# A nanobody on the aromatic face of a cold shock domain

The starting design is a nanobody that lays its CDR3 across the exposed β-sheet of a bacterial cold shock domain-containing protein, with CDR1 and CDR2 at the edges. All structures and binding outcomes here come from computation, and none has been measured.

Target: MASTNGTVKRLVSDKGFGFVAAADGNEYFFHQSSCAVPFDQLREGDSVTFETGQGPKGPRAENVRKSGS

Starting nanobody: QVQLVESGGGSVQPGESLRLSCQASGRIDDLEAVAWYRQAPGKQRELVARISSSGSTYYGDSAWGRFTISRDNTRNTVYLQMTSLNVEDTAVYYCNGFSVEGGSYEGYHDYWGRGTQVTVSS

The predicted pose of the binder on its target:
């Protein structure tokens, strides 16, 4: 299981989820329960690392964590 | 298109319990999360509780360990068990759910029920 680098593209903070844009050109949904850091510490534009997974209706980001600037 | 229908609201006295139900027209497992919100007169709508498709739960400040959200996939229903009700819990309670087709925001769909009234009065 390989880590993927990406950027937080969009946050729906009041509902606890967001989307990351990965370097591979794909987007991934993530729920706050899949964050390795507190969700309220994430901001759009942050650099993140995550593992790819599959959700009920498509690809998802798992173990989302900041990778620094 | 998912339709969410709330039921179980009503009038109760302080200290009593109610269980709200939210039944989905589609498979509840296809929703990434289901939540209960409430809105009292003159106040902004606030999150009460949320349960994700994996079963992870989150409770807003208003629940204070008095409320429990649960999911029954065989009945395609999410419940909010409310105990120790007080007058400040009087509100319209809304069921919310969302799905994400694919991995991007363009596939995000948000669904709301019409709400069910809960009234707590002495």
């Amino acid at each position: 299981m390989a880590s993927t680098n990406g950027t937080v593209k969009r946050l729906v903070s009041d509902k606890g989820f967001g989307f990351v844009a990965a370097a591979d050109g794909n987007e991934y949904f993530f729920h706050q329960s899949s964050c390795a850091v507190p969700f309220d510490q994430l901001r759009e534009g942050d650099s993140v690392t995550f593992e790819t997974g599959q959700g009920p209706k498509g690809p998802r980001a798992e173990n989302v964590r900041k990778s620094g600037s | 298109q998912v339709q969410l229908v709330e039921s179980g609201g009503g009038s109760v006295q302080p200290g009593e319990s109610l269980r709200l139900s939210c039944q989905a027209s589609g498979r509840i497992d296809d929703l990434e999360a289901v939540a209960w919100y409430r809105q009292a007169p003159g106040k902004q709508r606030e999150l009460v509780a949320r349960i994700s498709s994996s079963g992870s739960t989150y409770y807003g400040d208003s629940a204070w360990g008095r409320f429990t959200i649960s999911r029954d996939n065989t009945r395609n229903t999410v419940y909010l068990q409310m105990t120790s009700l007080n007058v400040e819990d009087t509100a319209v309670y809304y069921c919310n759910g969302f799905s994400v087709e694919g991995g991007s925001y363009e596939g995000y769909h948000d669904y709301w029920g019409r709400g069910t009234q809960v009234t707590v009065s002495s």

Numbering is sequential along each chain, with no antibody scheme. The binder's Phe98, Val100, Tyr105 and Tyr108 cover a patch formed by the target's Phe17, Phe19 and Phe29. Around it, binder carboxylates pair with the target's Lys15, Lys57 and Arg60. Each candidate is built on the template, the best design so far, and compared with it.

## CDR3 and its flanking loops

Modelling Y108A suggests poorer binding to the target. The binder's CDR3 Tyr108 rests against target Phe17, whereas alanine only grazes target Phe19. Binder Arg50 gains a hydrogen bond to target His31, but that apparently cannot make up for the missing ring, and the template stays.

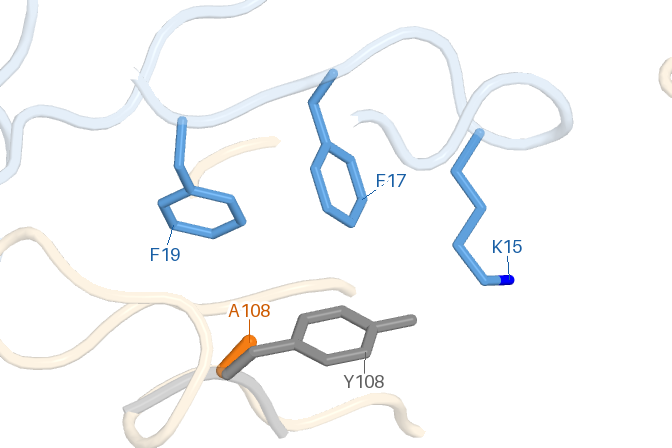
Y108A beside target Lys15, Phe17 and Phe19, with the old side chain gray, the new one orange and target residues blue. The close-ups each come from a single predicted structure, whose polar contacts are dashed; a bond that most other predictions lack is treated as absent in the text.

Under D30N/S52T/G103K, predicted affinity drops sharply, and the model cannot place the binder reliably. In the template, CDR1 Asp30 forms a salt bridge with target Lys57, CDR2 Ser52 brushes target His31 and Ser33, and CDR3 Gly103 makes backbone hydrogen bonds with target Tyr28 and Phe29. A lysine could crowd that close backbone pairing, though the three mutations cannot be separated.

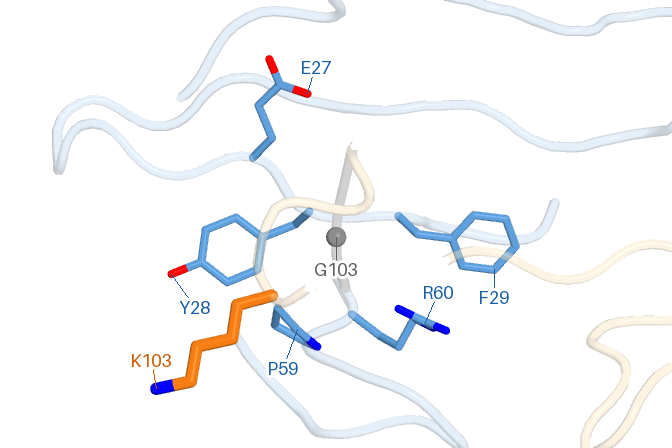
G103K, laid onto the template's pose, with target Glu27, Tyr28, Phe29, Pro59 and Arg60.

For V100P, the prediction is a steep decline from the template, again with no dependable pose. The binder's Val100 sits on target Phe19 and Phe29, and its backbone hydrogen-bonds to target Arg60. Proline is also nonpolar, but it restricts the backbone and may distort the loop where it crosses the sheet.

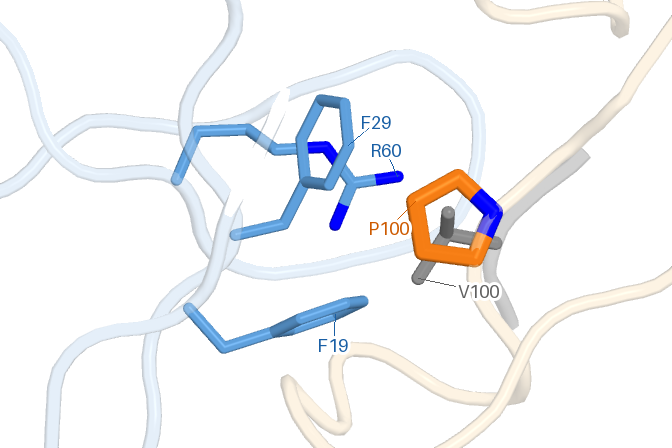
V100P, laid onto the template's pose, with target Phe19, Phe29 and Arg60.

Candidate D110L behaves in the model as a severely compromised binder. Asp110, late in CDR3, forms a salt bridge with target Lys15, which sits in a short helical turn. Leucine offers that charge no partner, which may be why no convincing complex emerges.

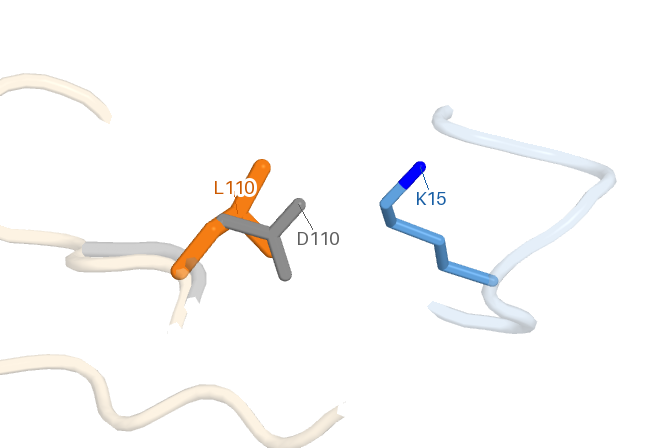
D110L beside target Lys15.

Modelling E32L/S52A/S104V suggests weaker binding, with the pose left uncertain. The binder's CDR1 Glu32 had lain against target Phe29 and Pro56 while pairing with Arg60. Binder Ser52 had only light contacts, and Ser104 in CDR3 had touched target Glu27. All three polar side chains become nonpolar, so the lost salt bridge is only one suspect. The starting design remains the template.

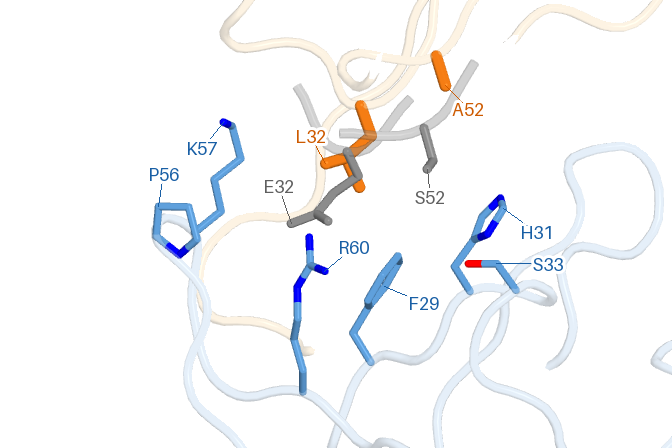
E32L and S52A with target Phe29, His31, Ser33, Pro56, Lys57 and Arg60.

## The polar rim and the central phenylalanines

Under R50Q, predicted affinity goes up. The binder's CDR2 Arg50 lay against target Lys15 and hydrogen-bonded to target Gln32. Glutamine keeps that bond and adds others to target His31 and the Lys15 backbone. Binder Tyr58 also settles onto target His31 and Gln32 and bonds to the Ser33 backbone. A shorter, neutral amide probably suits this rim better than a positive charge beside a lysine. R50Q is carried forward.

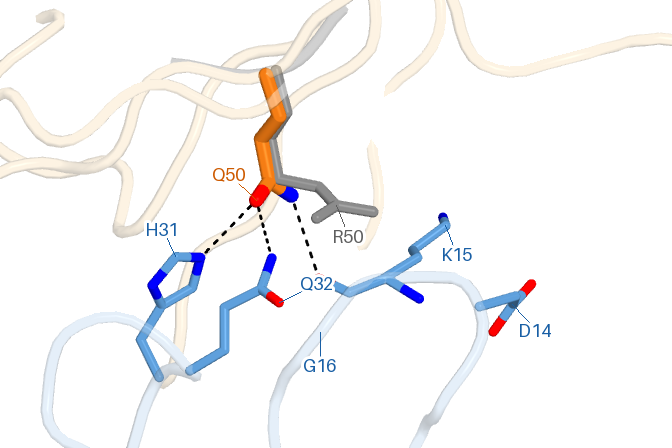
R50Q with target Asp14, Lys15, Gly16, His31 and Gln32.

For F98N, computed binding shows no real departure from the template. The binder's Phe98 touches target Phe17 and Phe29, and asparagine retains only Phe17, while binder Val100 gains contact with target Arg60. Central as it looks, this ring seems replaceable, but with nothing gained the template keeps it.

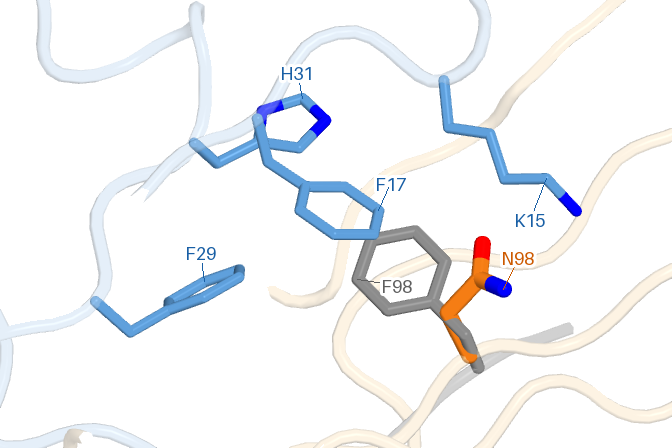
F98N with target Lys15, Phe17, Phe29 and His31.

Candidate E32Q is predicted to be a poorer binder. The binder's new glutamine still touches target Phe29, but loses Pro56 and holds Arg60 by a hydrogen bond in place of the salt bridge. The backbone bonds from binder Val100 and Gly102 to that arginine disappear too, although binder Tyr105 gains contact with target Val12. The carboxylate probably positions the arginine for CDR3, so Glu32 stays.

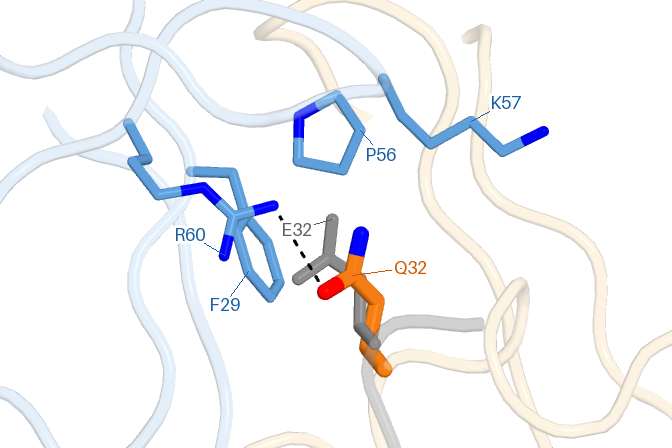
E32Q with target Phe29, Pro56, Lys57 and Arg60.

## Around the target's lysines and first strand

Modelling D30Y/S56N/Y105P suggests better binding. The binder's Tyr30 lies against target Lys57, as aspartate did, and adds a hydrogen bond through its backbone. That lysine now takes its salt bridge from binder Glu32 instead of Glu101. In CDR2, Asn56 rests on target Ser33, which serine hardly reached. In CDR3, Pro105 keeps the tyrosine's contacts with target Arg10 and Phe19 and adds Lys9, while binder Ser104 bonds to target Glu27. This comparison cannot apportion the credit, and all three mutations enter the template.

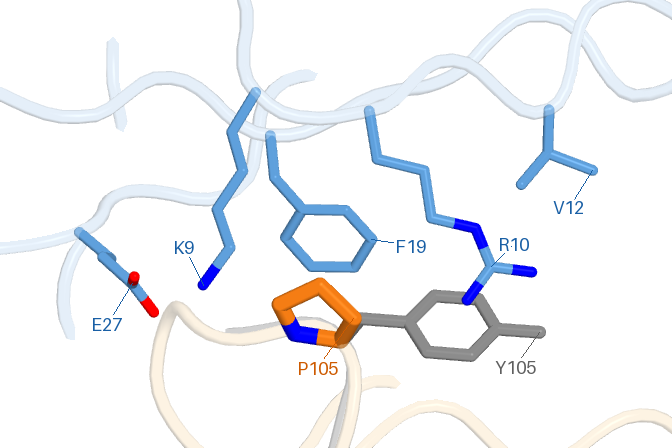
Y105P with target Lys9, Arg10, Val12, Phe19 and Glu27.

Under D110E, predicted affinity goes down. The binder's glutamate preserves the salt bridge to target Lys15 and lies against it, but binder Tyr108 loses its hydrogen bond to the same lysine. Taken with D110L, this suggests that the site needs both the charge and the shorter reach of aspartate, which is retained.

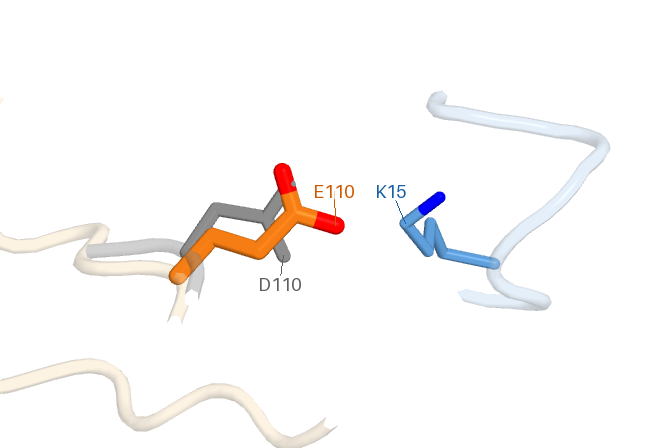
D110E beside target Lys15.

For D29Y, the prediction is a large decline from the template. The binder's CDR1 Asp29 only skims target Lys57, and tyrosine only skims Pro56. These faint contacts do not explain so large an effect.

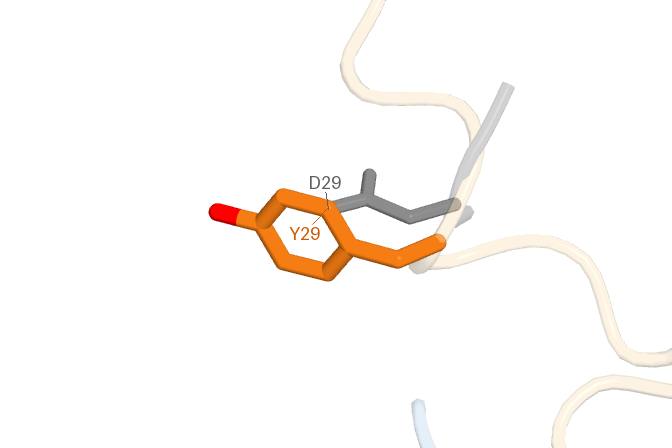
D29Y, with no target residue close enough to be drawn.

Candidate P105Y behaves in the model as an improved binder. Restoring the binder's tyrosine trades target Lys9 for Val12 while keeping Arg10 and Phe19. Binder Phe98 gains contact with target Lys15, and Ser104 loses its bond to target Glu27. The broad ring probably covers this patch better than proline, which implies that the earlier gain came from D30Y, S56N or both. This becomes the template.

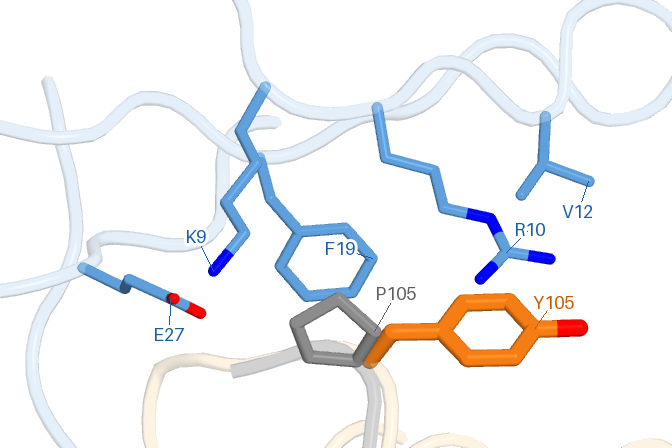
P105Y with target Lys9, Arg10, Val12, Phe19 and Glu27.

## Along CDR3 and CDR1

Modelling A33G/G103T/Y105F suggests much poorer binding, and the binder finds no reliable placement. In the template, CDR1 Ala33 just reaches target His31, Gly103 pairs with the backbone of target Tyr28 and Phe29, and Tyr105 covers target Arg10, Val12 and Phe19. Both candidates that give position 103 a side chain fare badly, which casts suspicion there, though neither changes it alone.

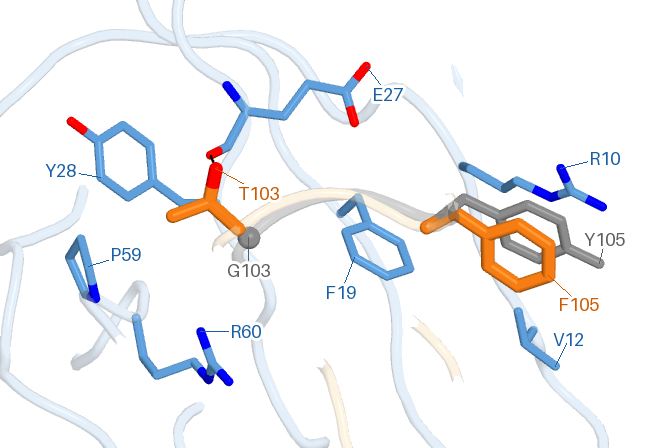
G103T and Y105F with target Arg10, Val12, Phe19, Glu27, Tyr28, Pro59 and Arg60.

Under N96Q, predicted affinity falls steeply. Either amide at this position, at the base of CDR3, touches target Lys15. The losses lie elsewhere: binder Glu32 parts from target Lys57, Phe98 from target Lys15, and the Val100 backbone from target Arg60. The extra methylene may shift the seating of the whole loop, and Asn96 stays.

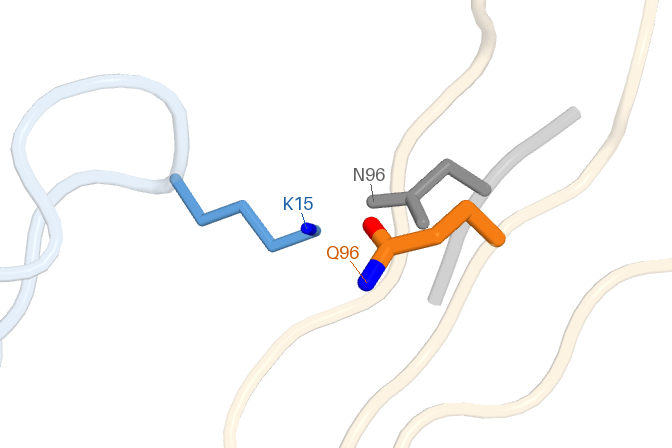
N96Q beside target Lys15.

For D29E, computed binding declines from the template. The binder's glutamate grazes target Pro56 instead of Lys57. Binder Glu32 loses its salt bridge to target Lys57, Phe98 leaves target Lys15, and Gly103 loses its backbone bond to target Tyr28. Since tyrosine also does poorly here, Asp29 may help shape CDR1 in a way that charge alone cannot.

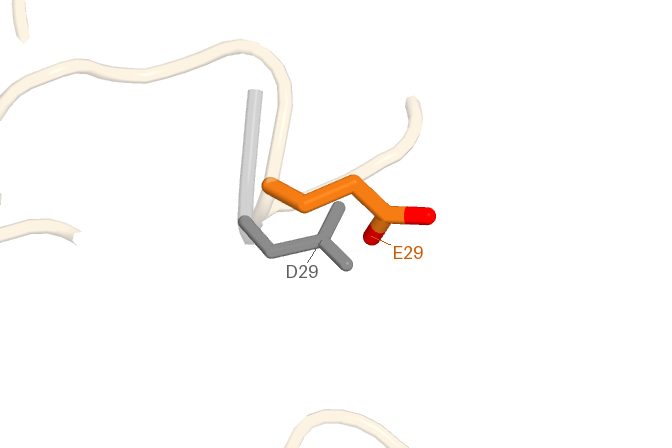
D29E, with no target residue close enough to be drawn.

Candidate L31F is predicted to bind about as well as the template. Neither side chain at this CDR1 position makes lasting contact with the target. Binder Glu101 gains contact with target Lys57 to no evident benefit, and the mutation is not kept.

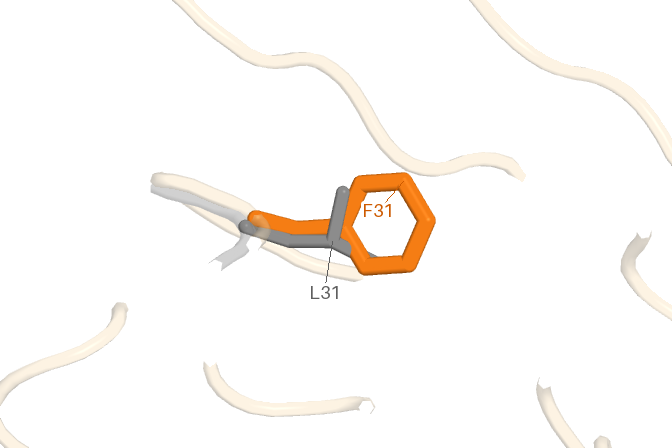
L31F, with no target residue close enough to be drawn.

## What the target asks of a binder

The best design carries D30Y/R50Q/S56N. It is predicted to bind far better than the start, with a confidently modelled interface.

Final nanobody: QVQLVESGGGSVQPGESLRLSCQASGRIDYLEAVAWYRQAPGKQRELVAQISSSGNTYYGDSAWGRFTISRDNTRNTVYLQMTSLNVEDTAVYYCNGFSVEGGSYEGYHDYWGRGTQVTVSS

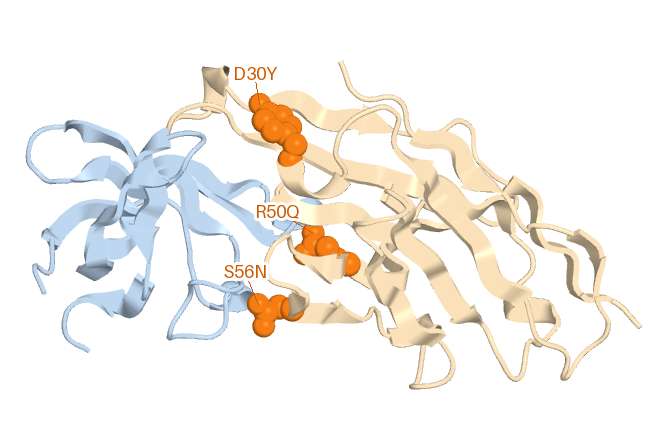
The final complex, target pale blue and binder pale orange, with side chains that differ from the start as orange spheres.

The predictions favor covering the target's phenylalanines with the binder's Val100, Tyr105 and Tyr108, while position 98 tolerates asparagine. Glycine looks the safest choice at binder position 103, where the two backbones pair. The binder's Glu32 supplies a carboxylate for target Arg60 and Lys57, and Asp110 supplies one of the preferred length for target Lys15. Along target His31 to Ser33, the model favors a neutral hydrogen-bonding side chain, Gln50, backed by binder Tyr58. The binder's Tyr30 and Asn56 are supported only as a pair.

The predictions argue against proline at binder position 100, stripping the ring from 108, or removing the charge at 32 or 110. They also warn against lengthening Asp29, Asn96 or Asp110 in the binder, where even one added methylene lowers expected affinity.